# Nanobody substitutions against an ester cyclase

The target is an ester cyclase from a Chloroflexota bacterium, possibly one domain of it.

Target sequence: MSATNKEIARRFYEEVENQGRLDLIDELIAPDFRDVFNSSAFGPAVGREGIRNLVINLRKRPDFHIEIEDLIAEDDKVVMRMPRGVEVLRIVNGRIAERWVIIDRSPHPA

Starting nanobody, numbered sequentially along the chain: QVQLVESGGGLVQAGGSLRLSCAASGSISDAIVMGWYRQAPGKQRELVAAIVFSRNTFYADSVKGRFTLSRDNAKNTVYLQMNSLKPEDTAVYYCNVLQETLYWGQGTQVTVSS

This is the structural model for those sequences.
């Protein structure tokens, strides 16, 4: 289960966010998805449509790229580490249901 | 609400060591993430080390083998032991904790001279 959850996370970051495969959102994202914490300019996202819109907007940036430095899965959660921070995903029934984004875009939380 | 106070920064020669402390005003034992970030002048704040789910520890590649993150739950304190310091480690170091929301400390300056 943890290895499968890690692969679900990897596909979201690599295929949906990095490659723009928005057609995979229904497969990878739960319909009741929500960002529990995401103070970025385009978040927090709610639902599959929220994620679709967030990814579209993020990818408009010419330097947008998720560099996965580490993935650790435990129970129903996956932690992704990148140079500027971490994201935590909660996976329910094979789909990403919740996310916490801990990336410093400002010195204080929104 | 939790307040975070960093201490232990200062001026140190290259090759030296410092231990940073982050004291929390309340319990952080159930935090999802606790960690240290740093910001050098003119640069974005970057992850240095983090502990997730109280057991999974991450280190930035630039500090692996030199820095050690630890915690003391009884004292509600997170530590960063920094060994073999280099001038490029010069930065303001910030503690953070994610519980119900994300908390940041005010930062402590670390300056490494040759």

Every structure and every effect on binding described here is computed, not measured.

1. What follows from changing the binder's F to Q at position 58? In CDR2, F58 lies against target D70, I72, V79 and R81. Prediction: the modelled interface improves, and this becomes the running best. Q58 touches target R81 and forms a hydrogen bond with it. This partly charged patch may be better off without a bulky ring, though the step cannot show whether the new bond matters.

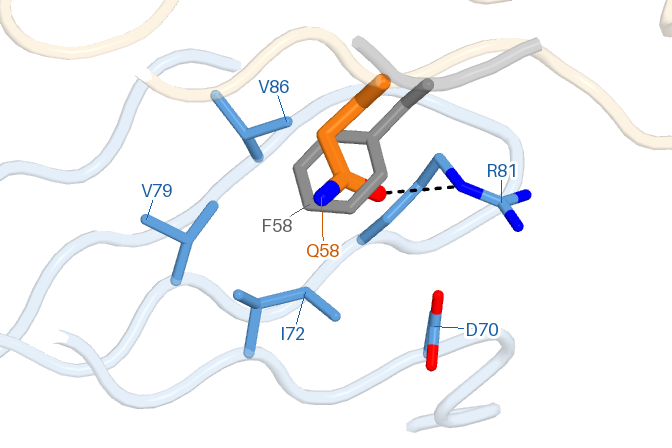
F to Q at position 58 near target D70, I72, V79 and R81, with the old side chain gray, the new one orange and target residues blue. These views use one predicted model apiece and draw its polar contacts as dashes; the text follows the consensus of the predictions, so the two can differ.

2. How does L to H at binder position 102 fare? This CDR3 leucine rests against target F37 and I102. Prediction: the variant is far less likely to bind, by the model, and is dropped. It has no reliable placement on the target. A flat, polar ring probably makes a poor replacement for leucine between these hydrophobic side chains.

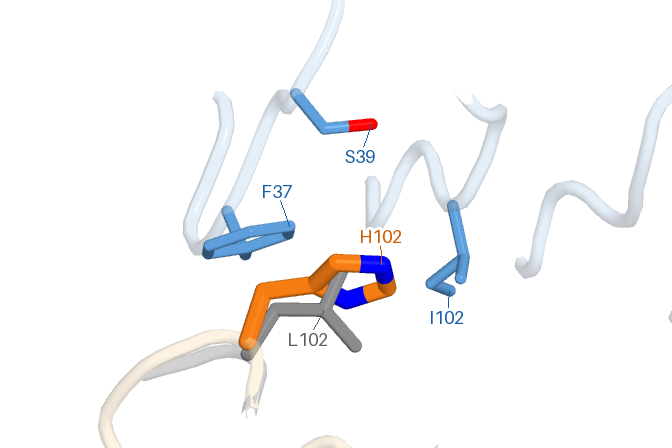
L to H at position 102, laid onto the earlier pose, near target F37, S39 and I102.

3. What happens with R to F at position 55 together with L to I at position 98? The binder's R55, in CDR2, forms salt bridges with target E74 and D75, while its L98, in CDR3, contacts target F37 and I102. Prediction: the pair is far inferior by the score and is discarded. The binding geometry becomes uncertain. Removing the positive charge or moving the branch point of a hydrophobic side chain could each be costly, and the two cannot be separated here.

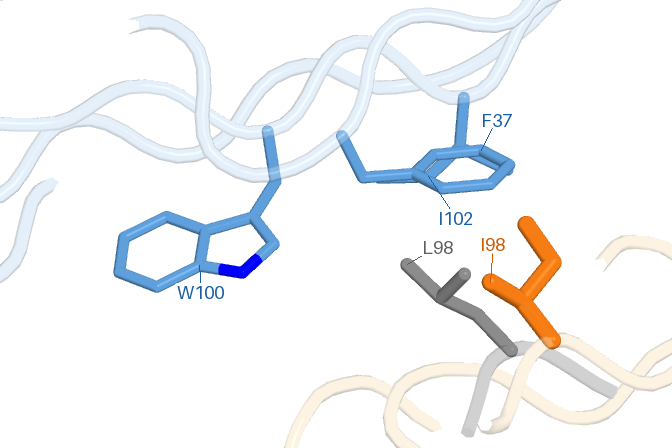
L to I at position 98 near target F37, W100 and I102.

4. What is the effect of V to E at position 33? The binder's V33, in CDR1, touches target I102. Prediction: the variant is expected to bind much worse, so valine stays. The model finds no dependable arrangement for the complex. The likely cost is a negative charge pushed against a hydrophobic surface, with less access to water.

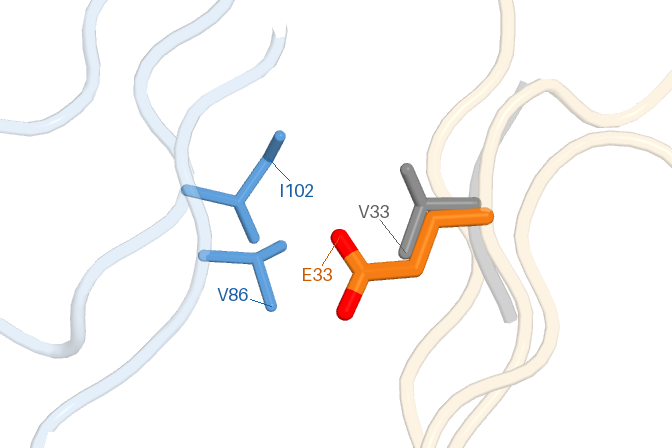
V to E at position 33, laid onto the earlier pose, near target V86 and I102.

5. Where does L to N at position 98 lead? The binder's L98 meets target F37 and I102. Prediction: the modelled interface deteriorates sharply, and the substitution is rejected. No trustworthy complex emerges. Asparagine is roughly leucine's shape, but its polar amide probably cannot replace leucine's hydrophobic contact.

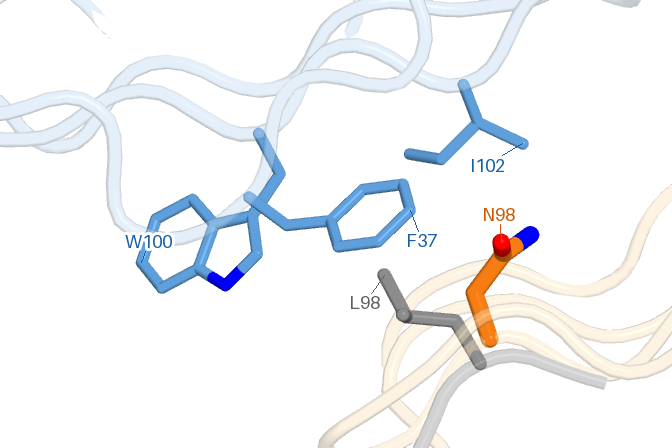
L to N at position 98, laid onto the earlier pose, near target F37, W100 and I102.

6. How does T to L at position 101 combine with L to H at position 102? In the binder's CDR3, T101 only grazes target F37, whereas L102 sits against target F37 and I102. Prediction: this variant is predicted to bind far worse and is set aside. Its position on the target is unresolved. H102 alone produces a large loss in step 2, so all that can be said of L101 is that it offers no rescue.

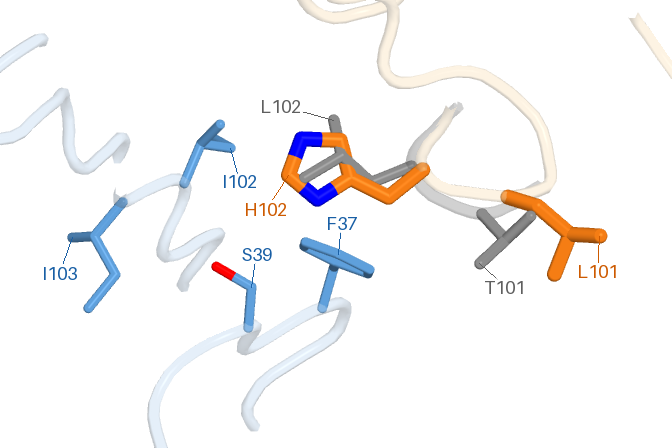
T to L at position 101 and L to H at position 102 near target F37, S39, I102 and I103.

7. What comes of F to E at position 53 with L to M at position 102? The binder's F53, in CDR2, lies against target K77, V88 and W100, and its L102 against target F37 and I102. Prediction: binding is much less likely, by the model, and neither substitution is kept. The nanobody cannot be placed with confidence. Glutamate could in principle pair with target K77, but it gives up the ring's hydrophobic surface. The more flexible methionine may also contribute to the loss.

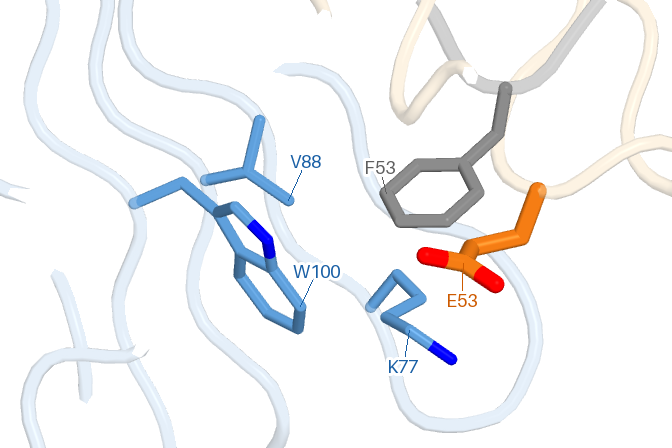
F to E at position 53 near target K77, V88 and W100.

8. What does shortening Q to N at position 58 do? The binder's Q58 touches target R81 and hydrogen-bonds to it. Prediction: the variant is far inferior by the score, so glutamine remains. N58 keeps both interactions, but the nanobody shifts. Binder I32 moves from target W100 to K77, and binder Y37 from target G85 to I102. Binder L98 gains target V88, and binder Q44 loses target R84. The shorter amide may hold R81 only at the expense of the wider fit, so the hydrogen bond alone seems insufficient.

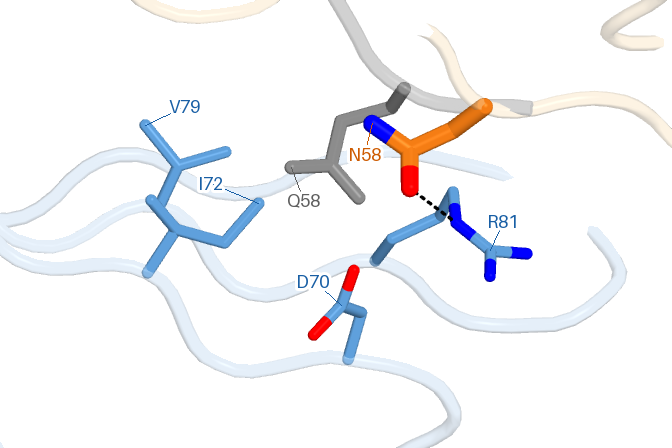
Q to N at position 58 near target D70, I72, V79 and R81.

9. How does the binder respond to L to Y at position 102? The leucine contacts target F37 and I102. Prediction: the modelled interface deteriorates greatly, and the running best is unchanged. The model settles on no reliable binding mode. Like histidine, tyrosine brings a rigid ring to a spot that seems to suit a branched aliphatic side chain.

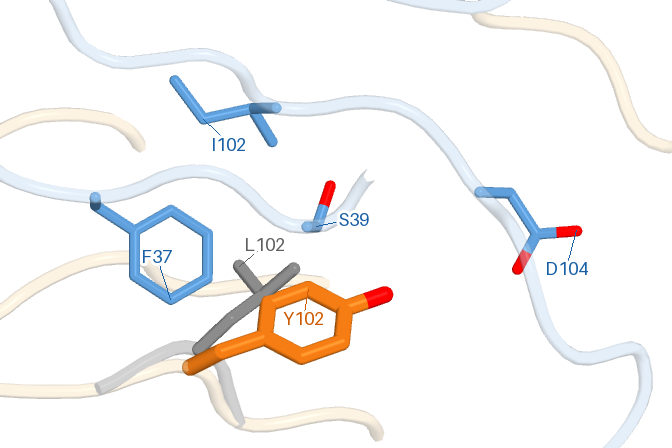
L to Y at position 102, laid onto the earlier pose, near target F37, S39, I102 and D104.

10. What results from I to F at position 32 plus L to F at position 98? The binder's I32, in CDR1, leans on target W100, and its L98 on target F37 and I102. Prediction: much worse binding is expected, and both substitutions are left behind. The placement is again uncertain. Both side chains stay hydrophobic, so bulk or shape is the likelier problem, though either position could be responsible.

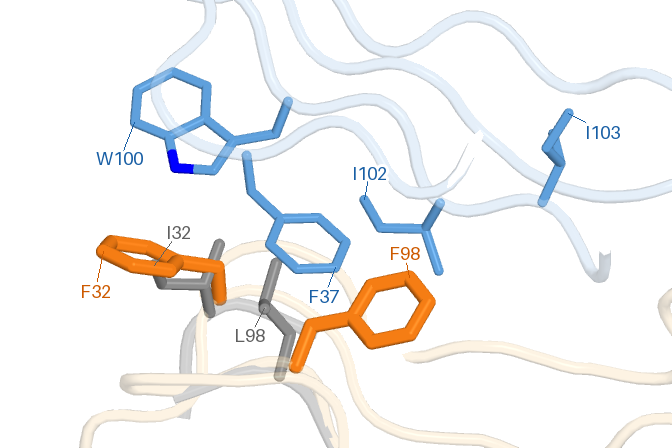
I to F at position 32 and L to F at position 98, laid onto the earlier pose, near target F37, W100, I102 and I103.

11. What about N to I at position 56? In the running best, this CDR2 asparagine makes only slight contact with target I72, E74 and V79. Prediction: the variant is more likely to bind, by the model, and takes over as the running best. I56 fits against all three residues. Its branched hydrocarbon probably covers target I72 and V79, and the carbon stem of E74, better than a polar amide does.

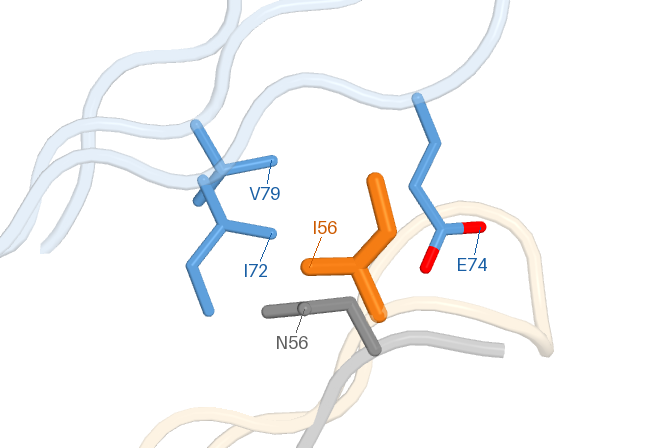
N to I at position 56 near target I72, E74 and V79.

12. How do Q to A at position 58 and Y to F at position 59 fare together? The binder's Q58 now contacts target I72, V79 and R81, with a hydrogen bond to R81. Its CDR2 neighbour Y59 bonds to R81 through the backbone. Prediction: the pair is superior by the score and is carried forward. A58 only brushes target I72 and R81, while F59 keeps the backbone bond. Binder Q44 gains a hydrogen bond to target H108, and binder V33 loses contact with target I102. Less bulk may let the nanobody settle differently, but this step alone cannot credit either substitution.

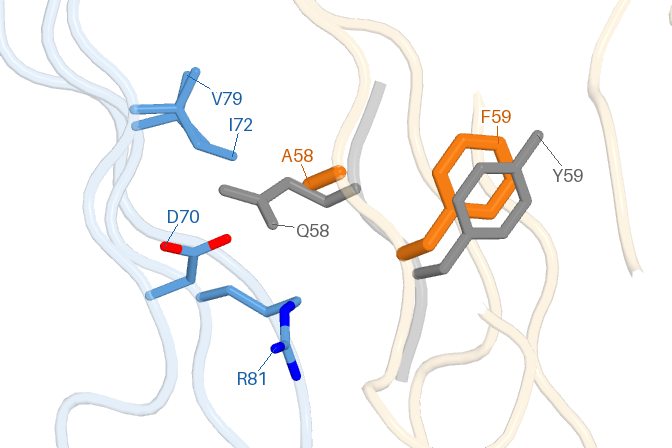
Q to A at position 58 and Y to F at position 59 near target D70, I72, V79 and R81.

13. What follows from N to Y at position 96? The binder's N96, in CDR3, just reaches target I102. Prediction: the modelled interface deteriorates, and asparagine is retained. Y96 makes fuller contact with target I102, which binder V33 also regains. Binder Y37 leaves target G85 for R84, hydrogen-bonding to its backbone, and binder Q44 loses its bond to target H108. The larger ring may gain local contact at the cost of the fit elsewhere.

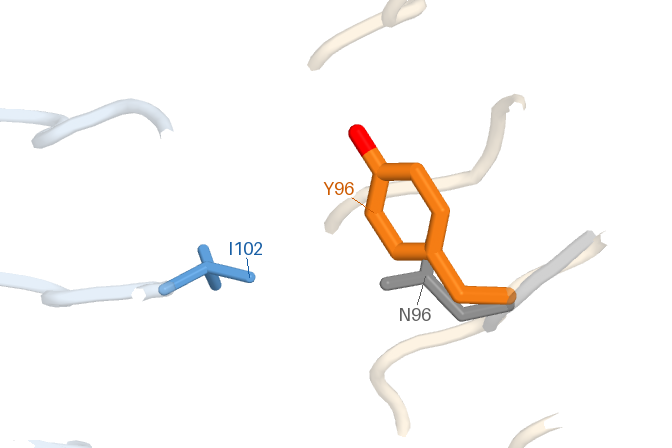
N to Y at position 96 near target I102.

14. What is the effect of F to H at position 59? The binder's F59 hydrogen-bonds to target R81 through its backbone. Prediction: the variant is about level by the score, and the running best keeps phenylalanine. H59 makes the same bond, which probably explains the tolerance, since the main chain is common to both residues.

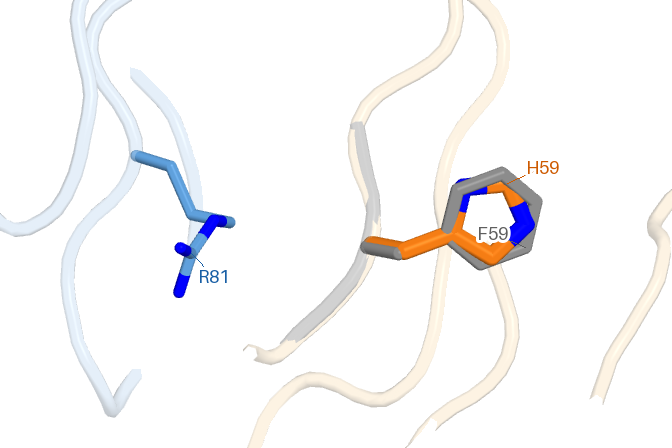
F to H at position 59 near target R81.

15. What happens on returning F to Y at position 59? The contact at stake is again the binder's backbone bond to target R81. Prediction: the modelled interface is essentially unchanged, and F59 stays. Y59 preserves the bond. Because this variant undoes half of step 12 at no clear cost, that gain most likely comes from alanine at position 58.

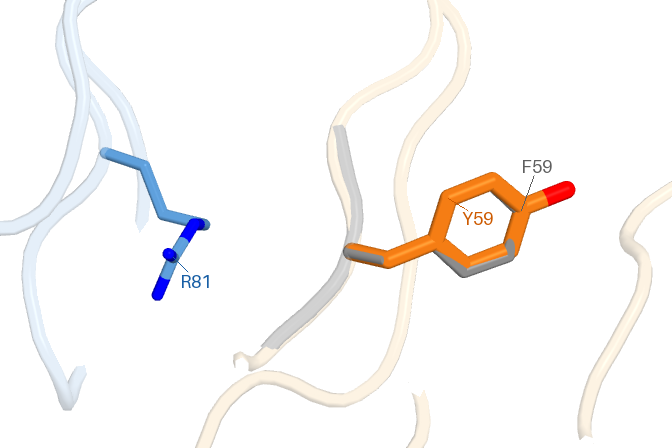
F to Y at position 59 near target R81.

16. How does L to F at position 102 turn out? The binder's leucine sits against target F37 and I102. Prediction: the variant is predicted to bind far worse and is not adopted. F102 keeps both contacts. Binder V33 gains target I102 and binder W104 gains target D104, while binder Q44 loses its hydrogen bond to target H108. These changes do not readily explain so large a loss, but the result suggests that shape matters here as well as polarity.

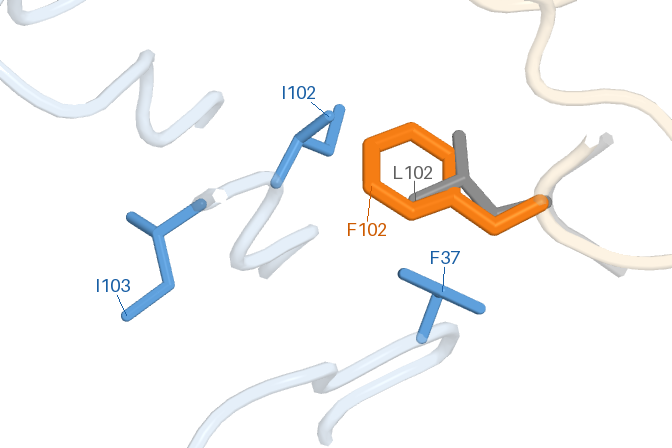
L to F at position 102 near target F37, I102 and I103.

The overall best design comes from step 12 and differs from the start by I56, A58 and F59. It is predicted to bind far better than the starting nanobody, and its interface is modelled with confidence.

Final sequence: QVQLVESGGGLVQAGGSLRLSCAASGSISDAIVMGWYRQAPGKQRELVAAIVFSRITAFADSVKGRFTLSRDNAKNTVYLQMNSLKPEDTAVYYCNVLQETLYWGQGTQVTVSS

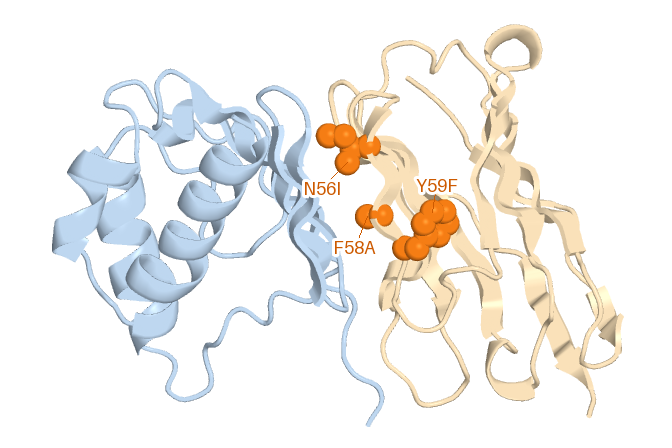
The final complex, with the target pale blue, the binder pale orange and the side chains that differ from the start as orange spheres.

Against this target, the predictions favor leucines at binder positions 98 and 102, covering target F37 and I102. In CDR2 they favor a branched hydrophobic residue at 56, against target I72 and V79, and a small alanine beside it at 58. Position 59 binds target R81 through its backbone and accepts F, Y or H.

The favored design also keeps I32 against target W100, F53 against target K77, V88 and W100, and R55 paired with target E74 and D75, though these positions are changed only alongside others. Its framework contacts go untested: L47 bonds to the backbone of target P83, Q44 bonds to target H108, and R45, D61 and K64 form salt bridges with target D104, R81 and D70, respectively.

The predictions argue against rings at binder position 102, asparagine at 58 or 98, glutamate at 33 and tyrosine at 96. They favor side chains that suit the shape and polarity of each patch, even where a larger one would touch more of the target.